# Fitting a nanobody to a MerR-type helix-turn-helix protein

The target, an HTH merR-type domain-containing protein from Bacteroidota: MTTEINNTIHLKAYSIGELAKMYDINWRTLKKWIEPFESEVGKRRGRFYTIIQVKVIFEKLGMPSID

The starting binder, a nanobody: QVQLVESGGGLVQAGGSLRLSCAASGFTSSRRIYWWYRQAPGKEREWVAAIDSDDGSTWYADSVKGRFTISRDNAKNTVYLQMNSLKPEDTAVYYCNVLEIRSGRNPRDYWGQGTQVTVSA

Structure prediction before any mutation:
């Protein structure tokens, strides 16, 4: 199930690589930003974060920009 | 212009204490997450502690939990790291890192130049 947050960003499962592209950073930087919050986000299953985990990441780091 | 200035480093004997400060200026947003990172010679940089300036939530790496305390003084735009029960393995350059969370724009991080902490046996 995909829940839209705005016109161009969908609240859905994303890989760490996809989220990094949305934030316009490399995946190692994003991993570093998330590392302290892993207890709240929960561990990734494979390469992907679930919808709930993505929501927590957006709450902690702010919404990525579509521009 | 954004500036981060760390201070409080120095030489201390094992078992001693130090308090590091990270003074921040030039930010336009109210929401920031502060990290302390450290890097020992020949090792990768590792996070130590973090604090959300807005709600005061804190996080600690397992290696420092119970010994280090991160805190903030929002009136001074300053974050502190109180380091107690210091060990030689805590010897490193300590860096302040700030993530500025901005409405309508991607977050942006900034790094200080670091302050040396040396713990002698």

We number each chain sequentially, without an antibody numbering scheme. The site combines helical target residues, including Tyr23, Trp33, Glu40 and Leu61, with loop residues such as Pro36, Phe37 and Ser65. The binder's CDR1, CDR2 and nearby framework gather around the target's Trp33, Pro36 and Phe37, while CDR3 reaches across to its Tyr23 and C-terminal tail.

Every structure here is a model, and every outcome is computed from those models rather than measured. We compare each design with the best so far, which we call the reference.

## CDR1 and CDR2

We begin with I33Y in CDR1, where the isoleucine rests against the target's Phe37. The substitution is predicted to be harmless but no real help, so the starting design remains our reference. Tyrosine keeps that contact and hydrogen-bonds to the backbone of target Lys60. Other contacts appear too, including a salt bridge from binder Asp109 to target Lys32, but binder Arg31 loses its own bond to Lys60. The gains and the loss may cancel.

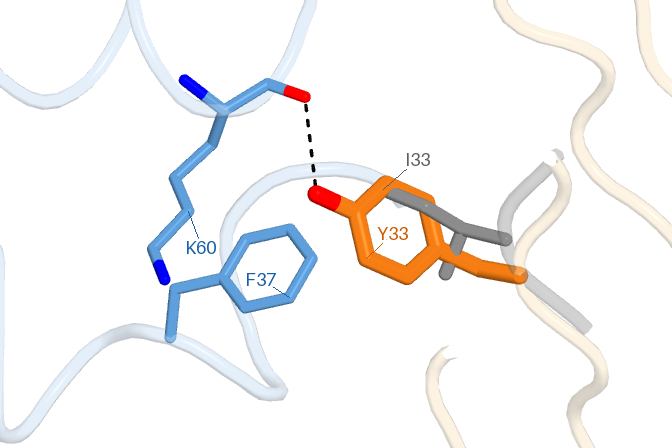
I33Y beside target Phe37 and Lys60, with the old side chain in gray, the new one in orange and target residues in blue. Throughout, dashed lines are the polar contacts of just the one model drawn; the text goes by what most predictions agree on, which may be fewer bonds.

Next, D54G removes a CDR2 aspartate that has no lasting contact with the target. By the score it is a tie, and we keep the aspartate. Glycine finds no partner either, which probably explains the indifference.

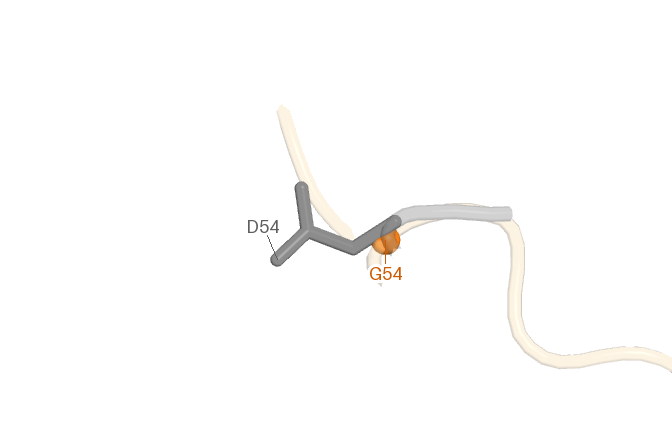
D54G, with no target residue near enough to draw.

Now consider R31W. This CDR1 arginine hydrogen-bonds to the backbone of target Glu59 and Lys60. Replacing it is predicted to destabilize the complex greatly, and the model no longer settles on a binding arrangement. A long, flexible hydrogen-bond donor probably reaches those backbone oxygens in a way that a rigid indole cannot.

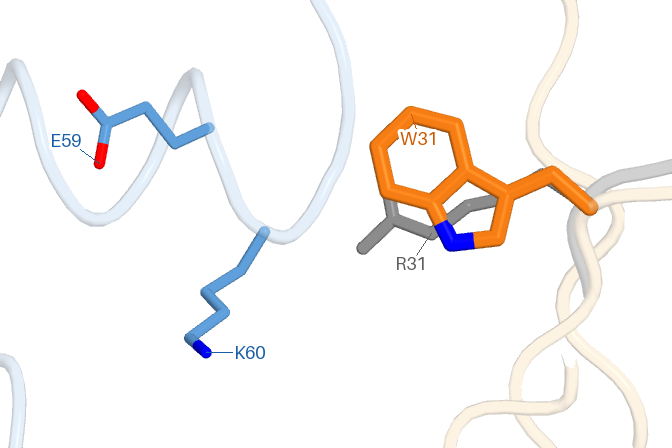
R31W laid onto the reference's pose, with target Glu59 and Lys60.

A50V enlarges a CDR2 alanine that lies against target Pro36. This substitution is predicted to stabilize the complex, and the design becomes our reference. Valine still touches Pro36 and now reaches target Phe37, so its extra methyl groups seem to fill a small hydrophobic gap.

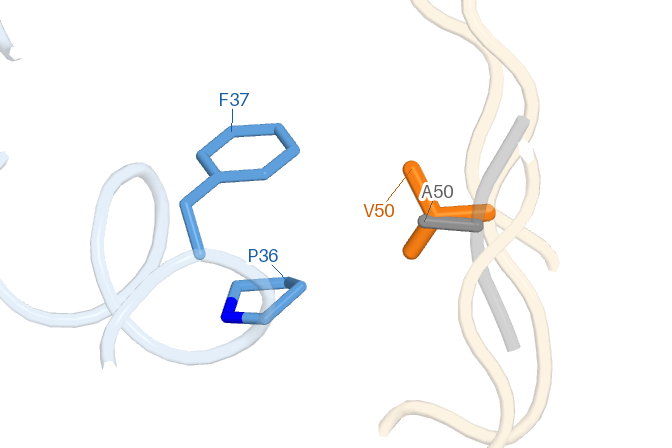
A50V with target Pro36 and Phe37.

## CDR3 and position 50

The next design combines L99G, R105K and P107F in CDR3. The leucine sits against target Trp33, the arginine grazes target Met63 and Ser65, and the proline nestles against target Tyr23 and Trp33. Together the substitutions are predicted to be very harmful, and we carry none forward. With no dependable model of the complex and three simultaneous changes, we cannot assign the blame from this design.

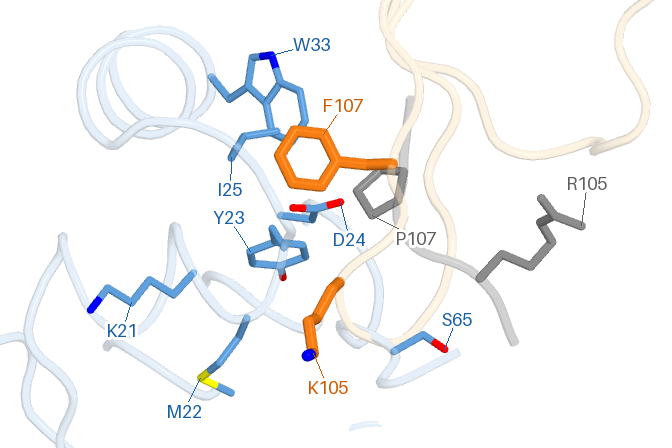
P107F and R105K laid onto the reference's pose, with target residues including Tyr23, Trp33 and Ser65.

Back in CDR2, V50I adds a carbon to the valine touching target Pro36 and Phe37. The design is inferior by the score, so valine stays. Isoleucine keeps only Pro36. Binder Trp59 also loses target Glu40, and binder Arg31 its bond to target Glu59, although new contacts form with target Lys32. The space seems to suit valine, with alanine too short and isoleucine large enough to shift the interface.

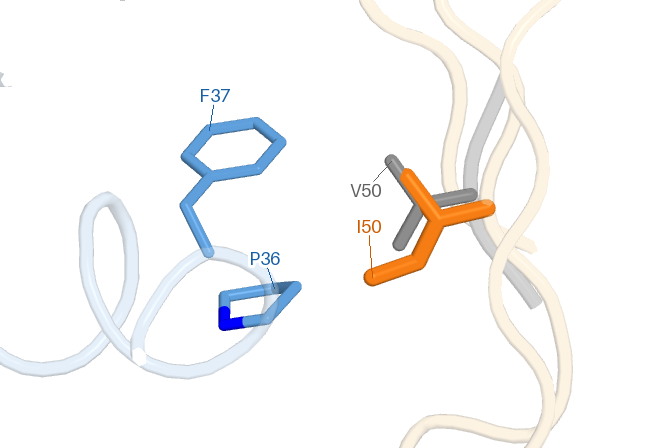
V50I with target Pro36 and Phe37.

What about R105P, at the arginine that only brushes target Met63 and Ser65? It is predicted to be harmful, and we set it aside. Proline still grazes Ser65, so the contacts explain little. Perhaps its ring restricts the shape of the loop.

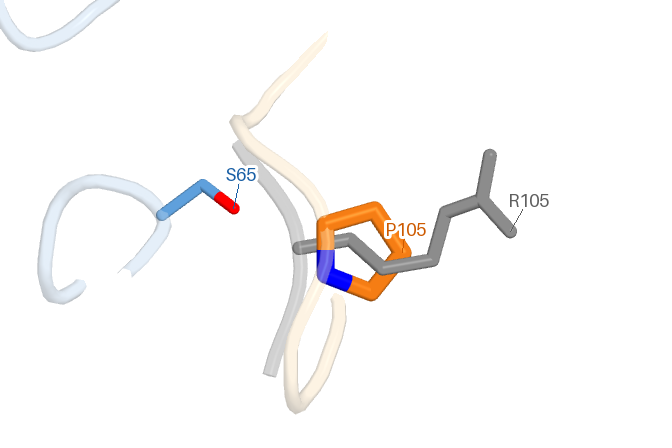
R105P with target Ser65.

## CDR3 against the target's Tyr23 and Trp33

P107W puts a large aromatic group where proline meets the rings of target Tyr23 and Trp33. This is predicted to destabilize the complex severely, and no reliable arrangement emerges. The indole may not fit, or the loop may depend on proline itself.

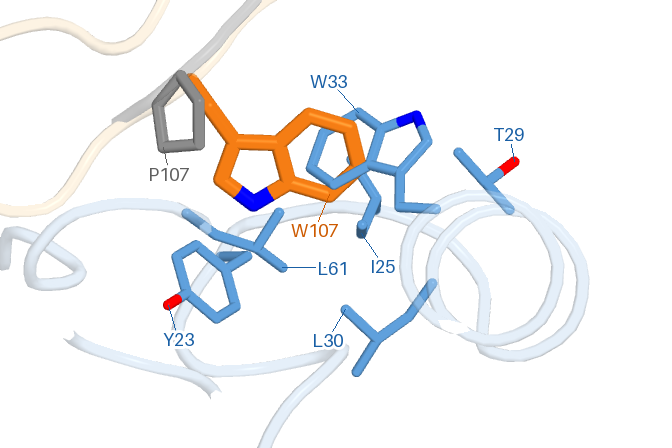
P107W laid onto the reference's pose, with target residues including Tyr23, Trp33 and Leu61.

P107G goes the other way, removing the side chain that touches those same rings. The design is far inferior by the score, and its placement on the target is uncertain. Excess bulk therefore cannot be the whole story. Proline probably supplies both a compact nonpolar surface and a fixed backbone turn.

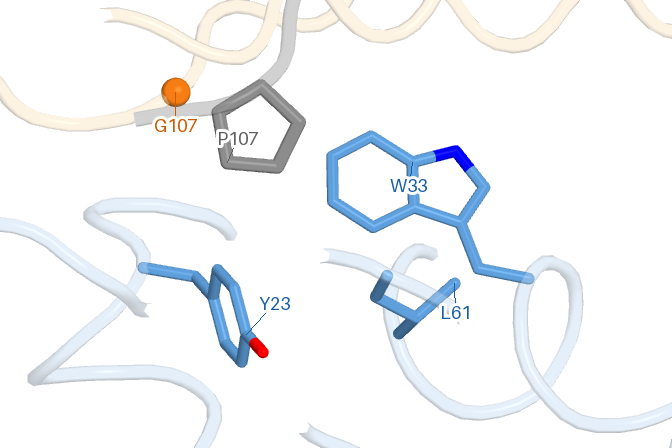
P107G with target Tyr23, Trp33 and Leu61.

With L99Q, the leucine against target Trp33 becomes a polar residue of similar size. The substitution is predicted to be very harmful, leaving no trustworthy contacts to inspect. A likely cost is burying an amide against an aromatic ring without satisfying its hydrogen bonds.

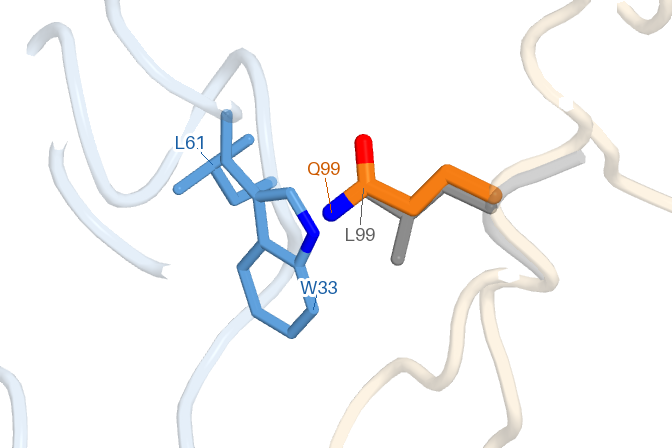
L99Q with target Trp33 and Leu61.

P107D offers a charge in place of the proline touching target Tyr23 and Trp33. It is predicted to destabilize the complex greatly, and again the binder has no convincing placement. Large, tiny and charged replacements all fare badly, which suggests that proline's particular shape matters. Our reference still carries only A50V.

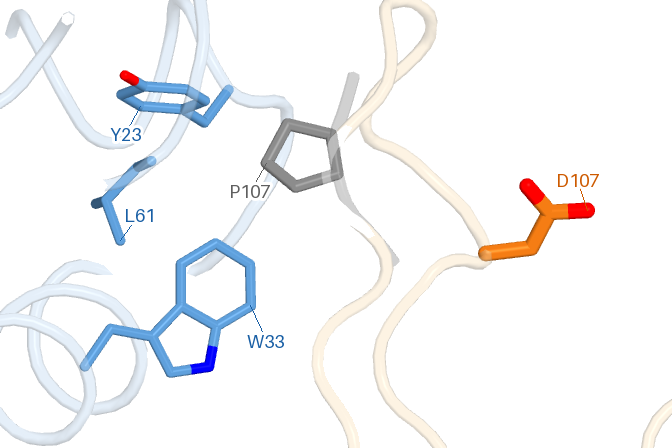
P107D laid onto the reference's pose, with target Tyr23, Trp33 and Leu61.

## CDR3 along the target's tail

Now we take I101R, N106R and D109P together. The isoleucine touches target Leu61, and the aspartate target Trp33. The asparagine hydrogen-bonds to the target backbone at Met22, Tyr23 and Ser65, while lying against Tyr23, Pro64 and Ser65.

This design is inferior by the score, and the reference stands. There are attractive new contacts: binder Arg101 bonds to the backbone of target Lys60, and binder Arg106 forms a salt bridge with target Asp24. The new proline keeps the contact with target Trp33. However, the backbone bonds made by binder Asn106 and Arg31 disappear, and binder Pro107 leaves Trp33. These losses may outweigh the gains, though we cannot single out one substitution.

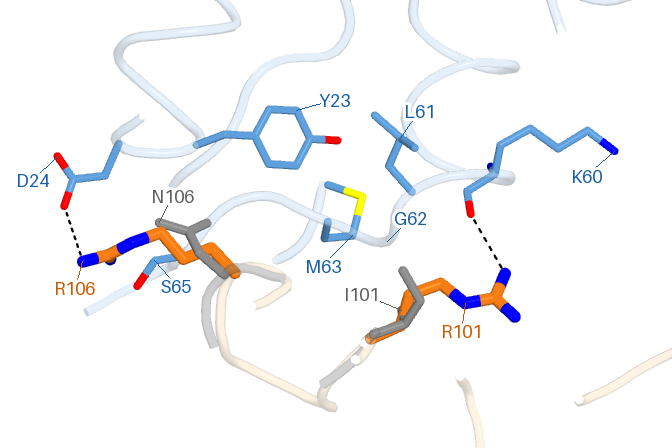
N106R and I101R with target residues including Tyr23, Asp24, Lys60 and Leu61.

N106Y changes only that asparagine, which links the target backbone at Met22 and Tyr23 to Ser65. It is predicted to be very harmful, and the model cannot place the binder with confidence. Tyrosine probably cannot reproduce the close backbone bonding of a small amide.

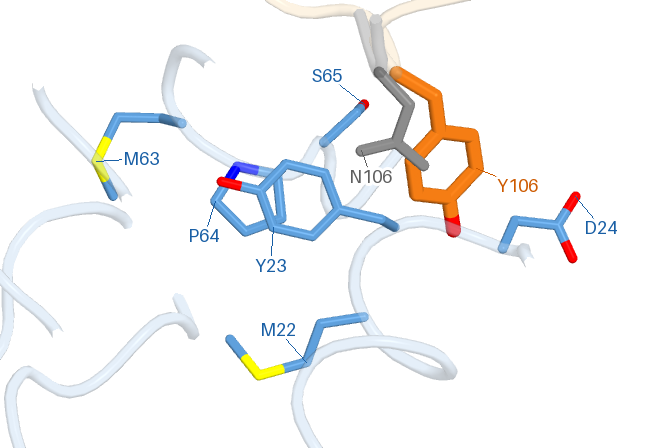
N106Y with target residues including Met22, Tyr23, Pro64 and Ser65.

## Around the target's Trp33 and Phe37

W35Y trims a CDR1 tryptophan that leans on target Trp33 and Pro36. The substitution is predicted to be helpful, and it joins A50V in the reference. Tyrosine preserves both contacts and adds a hydrogen bond to the backbone of Trp33. That bond plausibly outweighs the packing lost elsewhere, between binder Trp59 and target Pro36 and between binder Asn106 and target Pro64.

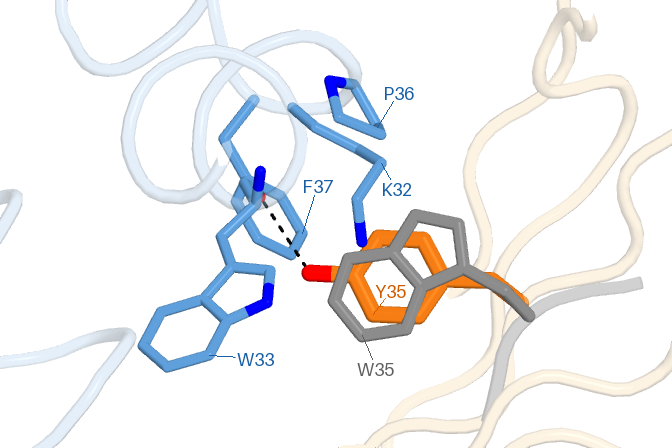
W35Y with target Lys32, Trp33, Pro36 and Phe37.

L99V shortens the leucine beside target Trp33. This is predicted to be harmless, without a clear gain, so the reference is unchanged. Valine still reaches the ring. Recalling the glutamine, we can infer that nonpolar character matters more here than exact length.

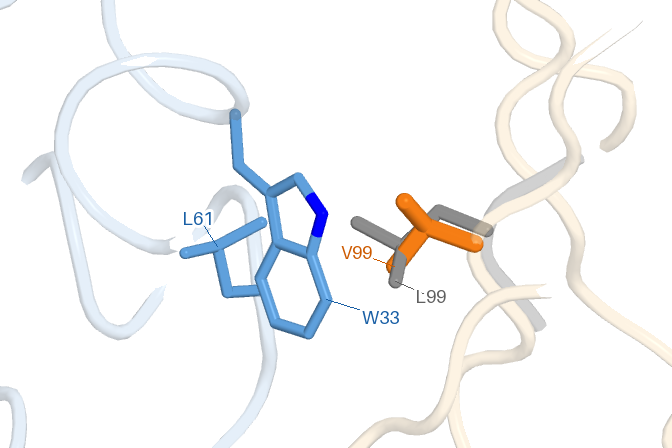
L99V with target Trp33 and Leu61.

L99V then returns alongside I33L and D109E. In the reference, the leucine touches target Trp33 and the isoleucine target Phe37, while the aspartate lies against Trp33 and forms a salt bridge with target Lys32.

The combination is superior by the score, and all three substitutions enter the reference. Binder Leu33 and Val99 keep their predecessors' partners. Binder Glu109 gives up the salt bridge, but touches target Trp33 and hydrogen-bonds to it. Its longer reach is a tempting explanation, yet neither D109E nor I33L appears alone, so the credit belongs to the group.

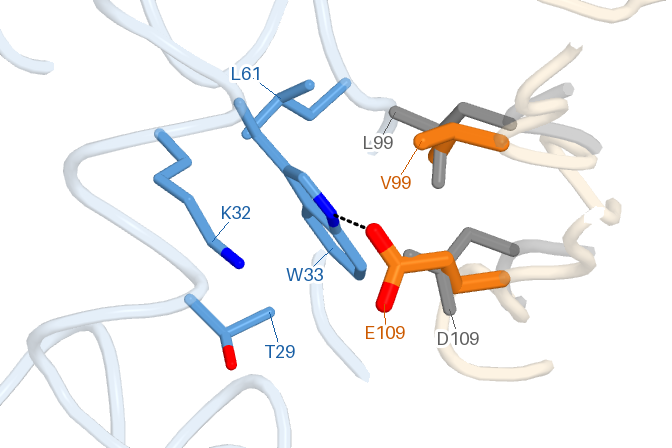
D109E and L99V with target Thr29, Lys32, Trp33 and Leu61.

L33G strips away the new leucine that meets target Phe37. This is predicted to destabilize the complex greatly, with no well-defined arrangement remaining, so leucine stays. Isoleucine, tyrosine and leucine all cover Phe37, whereas glycine presumably leaves a gap and may loosen CDR1.

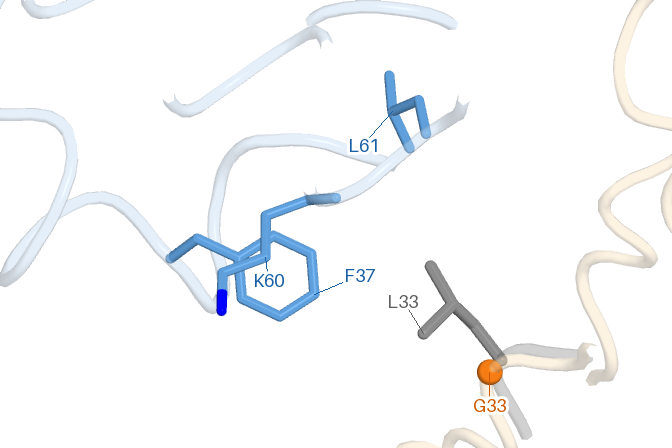
L33G with target Phe37, Lys60 and Leu61.

## The CDR3 tip and the target's Ser65

G104K adds a side chain to a glycine whose backbone hydrogen-bonds to target Ser65. The design is about level with the reference by the score, and we retain glycine. Lysine only skims Ser65, which suggests that this bond contributes little.

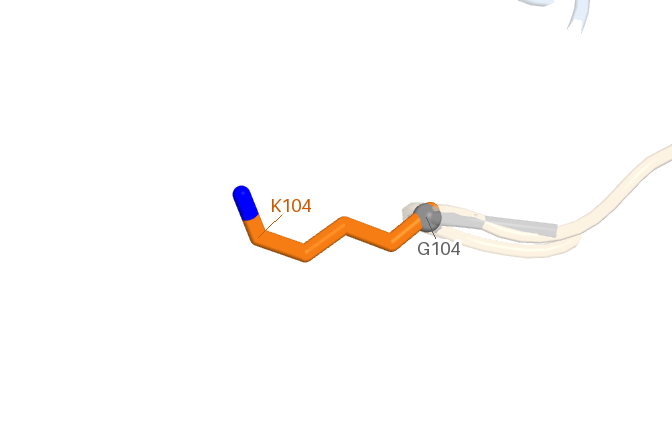
G104K, with no target residue near enough to draw.

N106E puts an acid in place of the asparagine bonded to the target backbone at Met22, Tyr23 and Ser65. The substitution is predicted to be harmful, and we leave it behind. Glutamate hydrogen-bonds to Ser65, but loses those backbone bonds and brings its negative charge close to target Asp24. Repulsion may contribute, although the arginine and tyrosine designs also point to the missing amide.

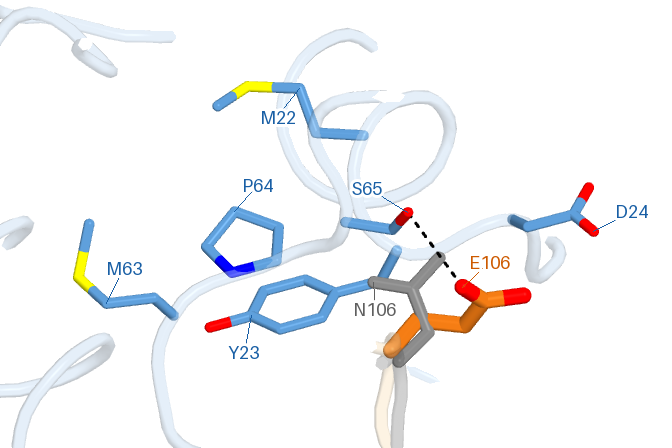
N106E with target residues including Met22, Tyr23, Asp24 and Ser65.

## The whole interface

The best design overall: QVQLVESGGGLVQAGGSLRLSCAASGFTSSRRLYYWYRQAPGKEREWVAVIDSDDGSTWYADSVKGRFTISRDNAKNTVYLQMNSLKPEDTAVYYCNVVEIRSGRNPREYWGQGTQVTVSA

It carries I33L, W35Y, A50V, L99V and D109E. It is far superior to the starting design by the score, and its interface is modelled with confidence.

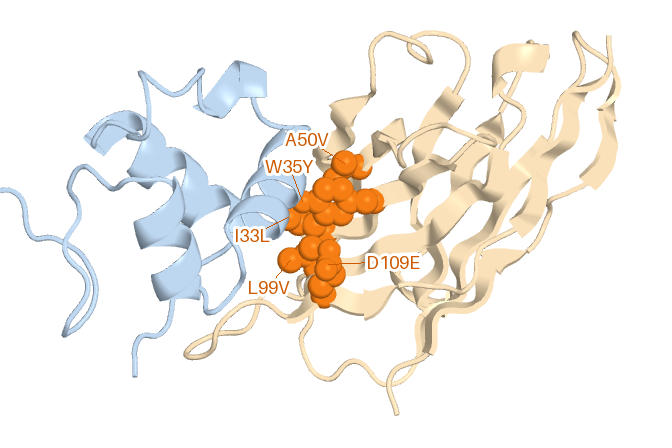
The whole final complex, with the target in pale blue, the binder in pale orange and side chains that differ from the start as orange spheres.

So what does this target want? The predictions favor a closely fitted nonpolar surface over its aromatic rings. On the binder, that means proline at 107 against target Tyr23 and Trp33, and valine or leucine at 99 against Trp33. It also means a substantial hydrophobic side chain at 33 over target Phe37, and valine at 50 against target Pro36 and Phe37. The binder's Trp47, Trp59 and Ile101 add packing, though none is tested alone.

Around that surface, the predictions favor hydrogen bonds to the target's backbone from binder Arg31, Tyr35 and Asn106. Binder Glu109 also fits, with support only as part of a combination. They disfavor glycine at binder position 33, a polar residue like glutamine at 99, extra bulk at 50, proline at 105 and every replacement tried for Pro107. They also warn against trading the backbone bonds of Arg31 or Asn106 for a large ring or a new charge.